The starting design is a 72-residue helical minibinder that rests mainly through its first helix, with support from its fourth, on an acetyltransferase (ribosomal protein N-acetylase) from Eubacteriales. Every structure and outcome here is predicted, and none comes from a binding measurement.

Target sequence: MNITTSIDGLVIRSFRIEDAESYSKYANNYNIWRFLRDEFAHPFTLAHAKEYIEKICLPNESSYFAIDYQGTAIGDIHIVKQTDILRLSGFLGFWLAEEFWGKGIMTEAVKAVTKYAFEKLDLIRIFARVFSNNSASIRVLEKAGYELEGRFKNAIVKEGIILDQLQYAILKPLEK

Starting binder sequence: GFTPKDKEYLDVVKVALRYQAGFNDGAVLSKLSKLERKADPESKAKYRRLQYYIFNGDERGAIDLIEKILAQ

The two are predicted to dock like this:
Amino acid sequence: MNITTSIDGLVIRSFRIEDAESYSKYANNYNIWRFLRDEFAHPFTLAHAKEYIEKICLPNESSYFAIDYQGTAIGDIHIVKQTDILRLSGFLGFWLAEEFWGKGIMTEAVKAVTKYAFEKLDLIRIFARVFSNNSASIRVLEKAGYELEGRFKNAIVKEGIILDQLQYAILKPLEK
Amino acid sequence: GFTPKDKEYLDVVKVALRYQAGFNDGAVLSKLSKLERKADPESKAKYRRLQYYIFNGDERGAIDLIEKILAQ
């Protein structure tokens, strides 16, 4: 499935197994890993990419997407639907290859997936959690219309550095 | 023991714990509870430990335990 964006050559689409090559190349980057959980693989290998794509992405292709620029997967954006009393909420996750930062690509990807999720995934709320020192992701969320709703002080330790965890959310617009 | 189908599910859980932001531990805990109830006594103990790790956010402990189960 494809979700179009306002950026020429940029498409949000379902993964395919052939994406594992570029996915592993770009995910294998300290400057991405430093803003993720320790269990996110580092170094990130081709085997890790194949495992993730086959076992998570392909079975859930309506919620887990490659960020495709000119035919190449350069990033990941996904919505984890919540369950039980939280079932109308989705948990947004994303990353983008470092060489594509600073071009508005992730902001447009987040906007497009957010719109898709409200229209197709039966959600009324989407939230994301980011490290307090991840200023780039904070700006992306804010530009995409997400608002800060929580700051969990000293909740994170990454490489011995204590950080806050920030929670941003966006609510489905009211229907007329 | 662990059946091949149950090992397949645990393998998916391991991958989700490793790579997925916003991991949905509620759904996983519910499924693990069902698997525990039908398991033999030795496997029950491992399912209980796995639920404990996931409930407490100990992702490394959960992954390590799953890898031991898959290696059997």

On binder helix 1, D11 and K14 form salt bridges with target K55 and E51, respectively. Binder V15 lies against target E51, K55 and I56, and binder Y19 meets the target's aromatic F44, H48 and Y52. Binder R18 pairs with target E39, while binder Q20 hydrogen-bonds to target Y64. From helix 4, E59 pairs with target R37, and R60 and I63 contact target E39.

Step 1 introduces K14R and Y19N, and the modelled interface improves over the start. Binder R14 keeps the salt bridge to target E51, although its charge lies near the similarly positive target K55. The smaller N19 gives up target F44 and H48 but stays against Y52, and binder R18 gains a hydrogen bond to the backbone of target E39. The aromatic ring thus appears dispensable, though neither substitution can be credited alone. Both enter the running best.

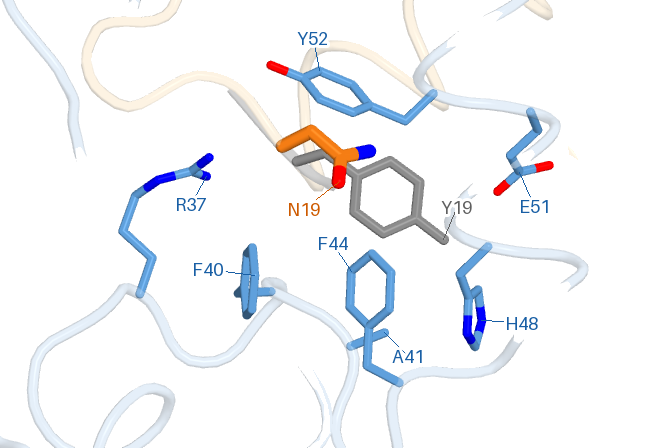
Y19N beside target F44, H48 and Y52, with the old side chain in gray, the new one in orange and target residues in blue. Here and below, any dashes link polar atoms that lie close in one sampled model; some don't hold up in repeat predictions, and the text doesn't count them.

Step 2, V15P with Q20D, scores far below the running best. The variant cannot be placed reliably on the target. Binder V15 had rested against target E51, Y52 and I56, and binder Q20 had reached target Y64 and V80. Proline may distort helix 1, and aspartate shortens the side chain while adding charge. Neither is kept.

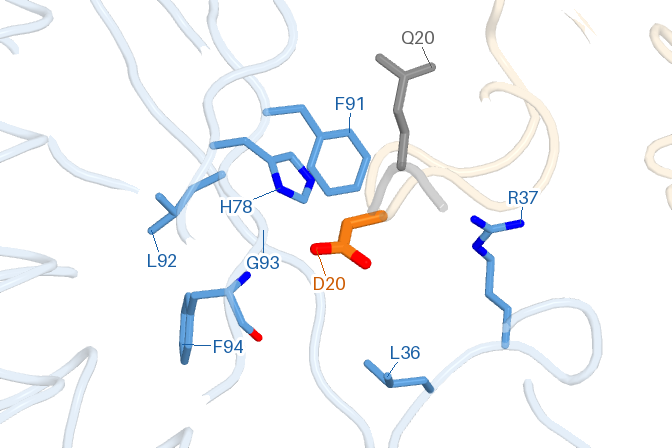
Q20D, overlaid on the earlier design's pose, near target R37, H78 and F91.

With D11G and V12L in step 3, the modelled interface deteriorates sharply, and the pair is dropped. No dependable binding arrangement emerges. Glycine removes the carboxylate that paired with target K55 and may loosen the helix. Leucine adds bulk where binder V12 only grazed target K55 and I56.

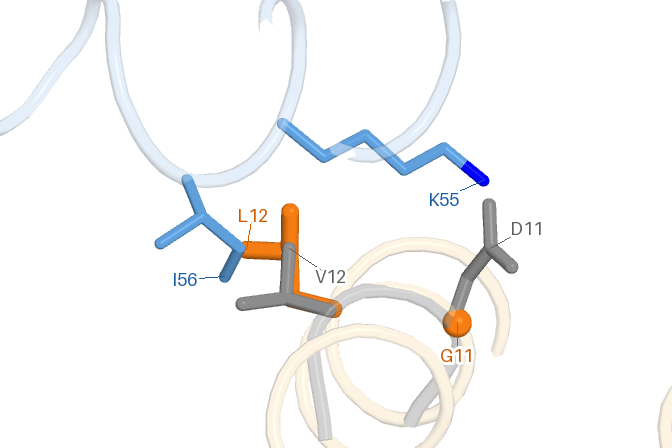
V12L and D11G next to target K55 and I56.

Step 4 combines A21I and R60N and scores below the running best, which stands. In the loop after helix 1, A21 had touched target G93 and made a backbone hydrogen bond to target H78; isoleucine instead lies against target L36, F40 and W95. Binder N60 still touches target E39 but cannot form the salt bridge, and binder R18 loses its hydrogen bond to that residue's backbone. The added nonpolar contact may not repay these polar losses.

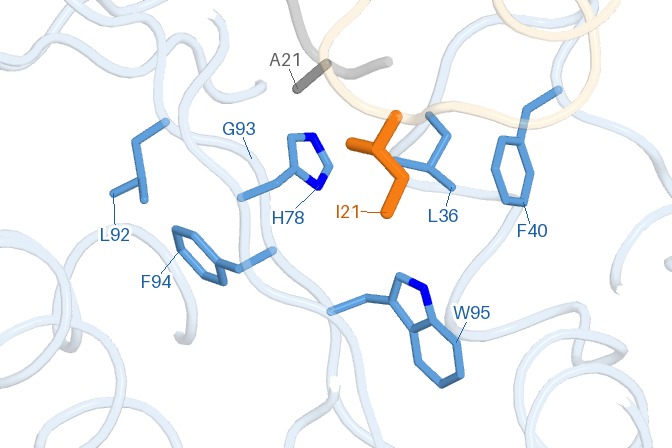
A21I among target L36, F40, H78 and W95.

In step 5, A21G, F23E and E59D together improve the modelled interface. On helix 2, F23 had no persistent partner, whereas E23 hydrogen-bonds to target H78, lies against target V80 and F91, and makes a backbone hydrogen bond to target Q82. The backbone bond at binder position 21 moves from target H78 to R37, as binder L17 and Q20 lose theirs to that arginine. Binder D59 retains the salt bridge to target R37. The new helix 2 contacts are a plausible source of the gain, but their effect is not isolated. All three substitutions are carried forward.

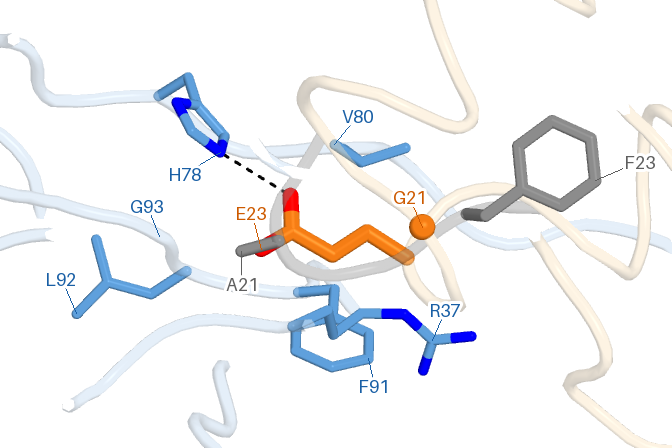
F23E and A21G with target R37, H78, V80 and F91.

V15G, A27Y and D59K, in step 6, score far below the running best and are discarded. The binder's position becomes uncertain. Glycine strips away the side chain that met target Y52 and I56, and lysine puts a positive charge where an acid had paired with target R37; either could be costly. Binder A27 had only brushed target T83.

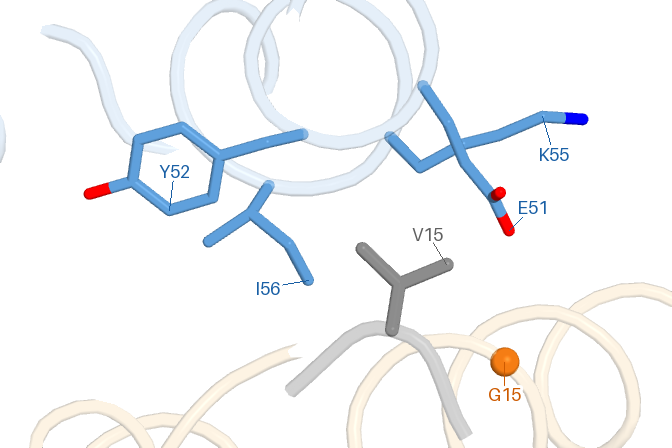
V15G facing target E51, Y52, K55 and I56.

Step 7 makes V12A and D59N, and the modelled interface deteriorates. Binder position 12 remains marginal to the interface, while the neutral N59 loses the salt bridge to target R37. Binder R18 also loses its bridge to target E39. Weaker charge pairing is the likelier explanation, and neither substitution is retained.

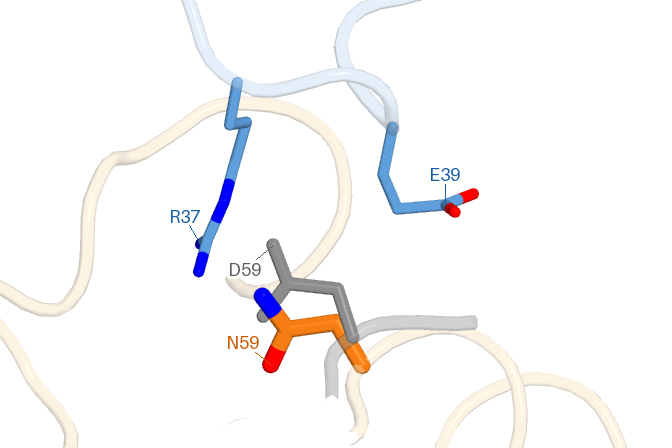
D59N beside target R37 and E39.

The step 8 pair, V15W and E23Q, scores far below the running best and is set aside. With no trustworthy placement, the cause can only be inferred. Tryptophan may be too large for the valine's site by target Y52 and I56, and glutamine removes the negative charge next to target H78.

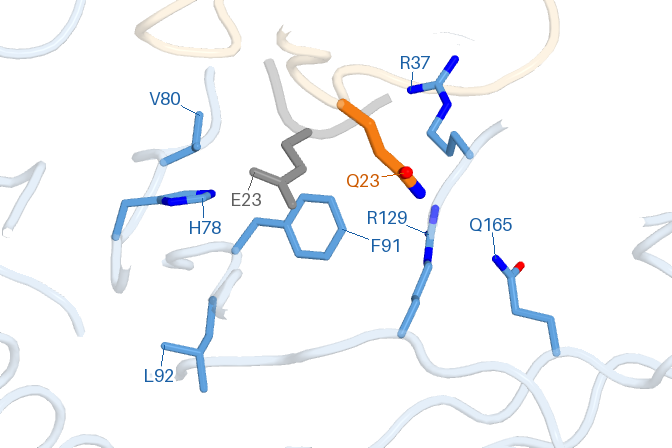
E23Q near target H78, V80 and F91.

Step 9 brings V12I and V15F, and the modelled interface deteriorates severely, leaving the running best unchanged. Again the binder finds no reliable position. Both side chains remain nonpolar but grow, which suggests that hydrophobicity alone is not enough for the surface around target I56.

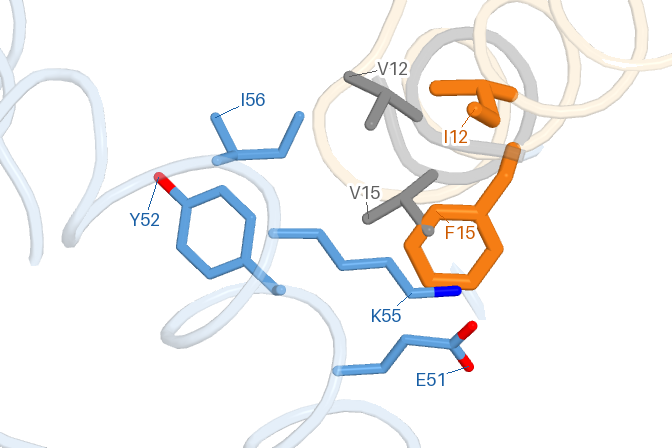
V15F and V12I opposite target E51, Y52, K55 and I56.

In step 10, V15Y, Q20Y and R60H score far below the running best and are not adopted. The placement is too uncertain to define new contacts. The tyrosines may crowd the area around target Y52, which binder V15 and Q20 both touched. Histidine, being mostly neutral, is also an unlikely replacement for arginine in the salt bridge to target E39.

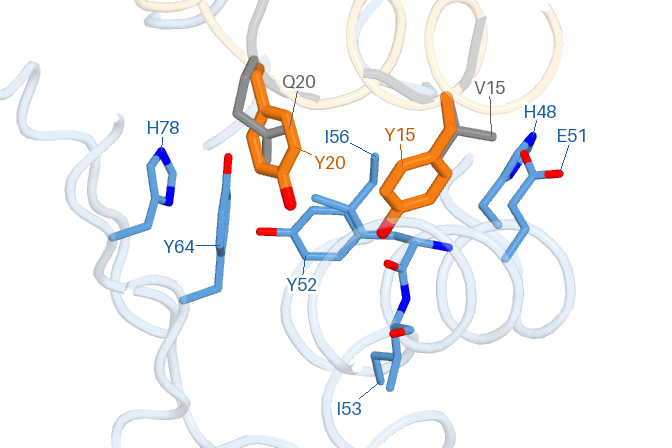
V15Y and Q20Y, overlaid on the earlier design's pose, with target Y52, I56, Y64 and H78.

Step 11 applies D11Y, Q20E and E23F, and the modelled interface deteriorates greatly. Binder Y11 exchanges the salt bridge to target K55 for packing and a hydrogen bond to target E51. Binder E20 leaves target Y52 and Y64 for the nonpolar L36 and F40, probably a poor setting for a charge. Binder F23 loses the glutamate's contacts around target H78, and the whole binder shifts. The set is rejected.

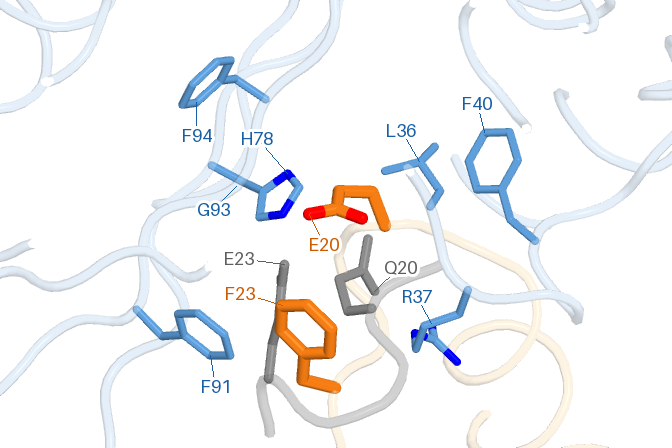
Q20E and E23F amid target L36, F40, H78 and F91.

V15H, R18V and R60E follow in step 12 and score far below the running best, so none is kept. No credible pose results. Both binder arginines had formed salt bridges with target E39, and the new glutamate may repel it. Histidine also puts a polar ring in the compact valine's place.

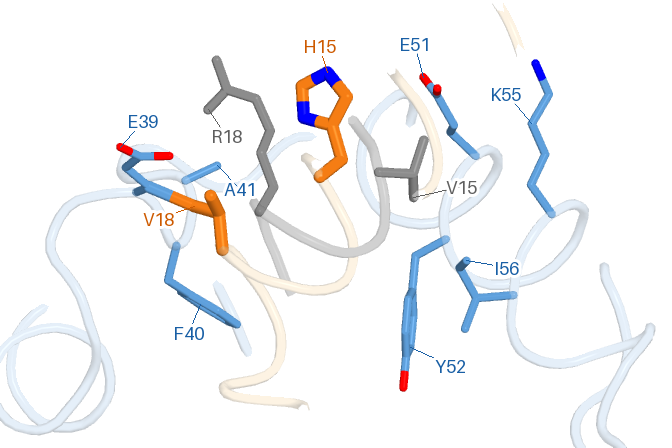
R18V and V15H alongside target E39, F40, Y52 and I56.

Under D11Y, V15I and Q20M in step 13, the modelled interface deteriorates, and the running best holds. Binder I15 preserves the valine's contacts and adds target K55. However, binder Y11 again trades its salt bridge for a hydrogen bond to target E51, and binder M20 lies against target Y64 without the glutamine's hydrogen bond to target Y52. These polar losses may outweigh the extra packing.

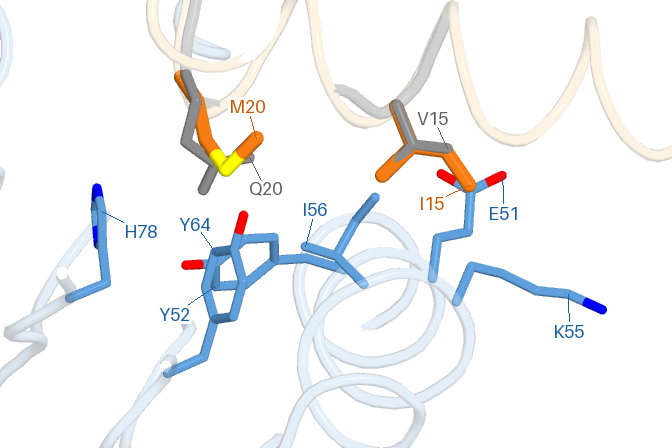
Q20M and V15I with target Y52, K55, I56 and Y64.

Step 14, G22D with F55R, scores above the running best. On helix 2, G22 had scarcely reached target R37 and F91, whereas D22 forms a salt bridge with target R129. Binder Q20 switches its hydrogen bond from target Y52 back to Y64. Binder position 55, on helix 3, has no lasting target contact before or after, so the new bridge is the more evident explanation, though it is not tested alone. Both substitutions are carried forward.

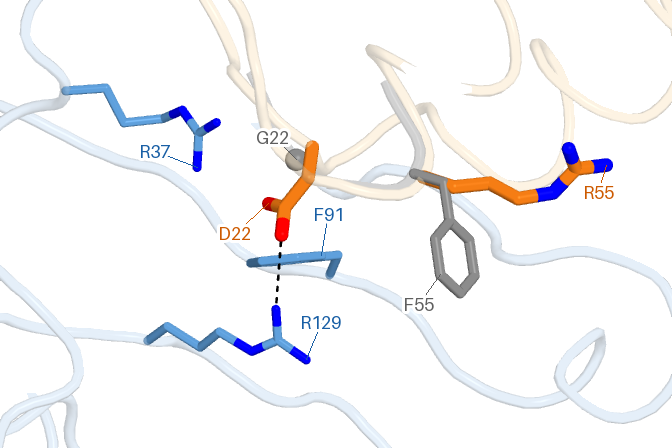
G22D and F55R, shown with target R37, F91 and R129.

Step 15 introduces R18M, L35F and R49E, and the modelled interface deteriorates. Binder M18 keeps the backbone-to-backbone hydrogen bond with target F40 but loses the salt bridge and hydrogen bond to target E39. Binder positions 35 and 49 make no stable target contact in either form. Losing the arginine at 18 probably explains the decline, despite a new bridge from binder D22 to target R37. The substitutions are dropped.

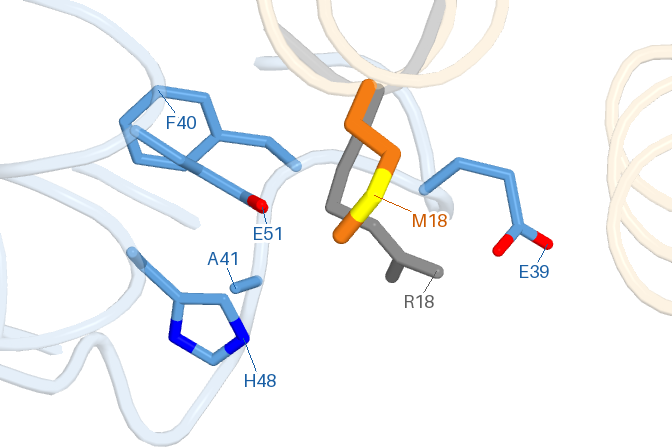
R18M beside target E39, F40 and A41.

The best design overall is that of step 14, carrying K14R, Y19N, A21G, G22D, F23E, F55R and E59D. It scores far above the start, and its interface is predicted with confidence.

Final binder sequence: GFTPKDKEYLDVVRVALRNQGDENDGAVLSKLSKLERKADPESKAKYRRLQYYIRNGDDRGAIDLIEKILAQ

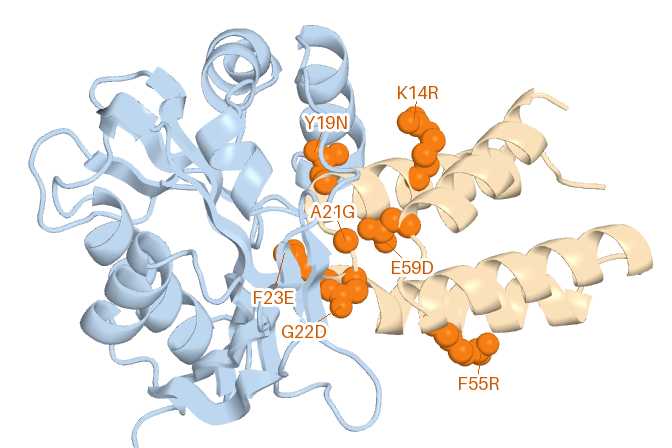
The whole final complex, with the target in pale blue, the binder in pale orange and side chains that differ from the start as orange spheres.

Against this target, the predictions favor a compact nonpolar contact supported by complementary charges. Valine is preferred at binder position 15, against target E51, Y52 and I56. Isoleucine there preserves the contacts in a lower-scoring design, whereas every variant with glycine, proline or an aromatic ring lacks a reliable pose. The favored acids are binder D11, D22 and D59, facing target K55, R129 and R37, respectively. The favored bases are binder R14, facing target E51, and binder R18 and R60, which join I63 around target E39. Polar side chains suit the remaining sites: binder N19 by target Y52, binder Q20 by target Y64, and binder E23 by target H78.

Because substitutions always come in groups, each preference is an inference. Within that limit, the predictions argue against bulky or helix-breaking residues at binder position 15, replacing its Q20 or E23, and neutralizing or reversing the charges that meet target R37, E39 and K55.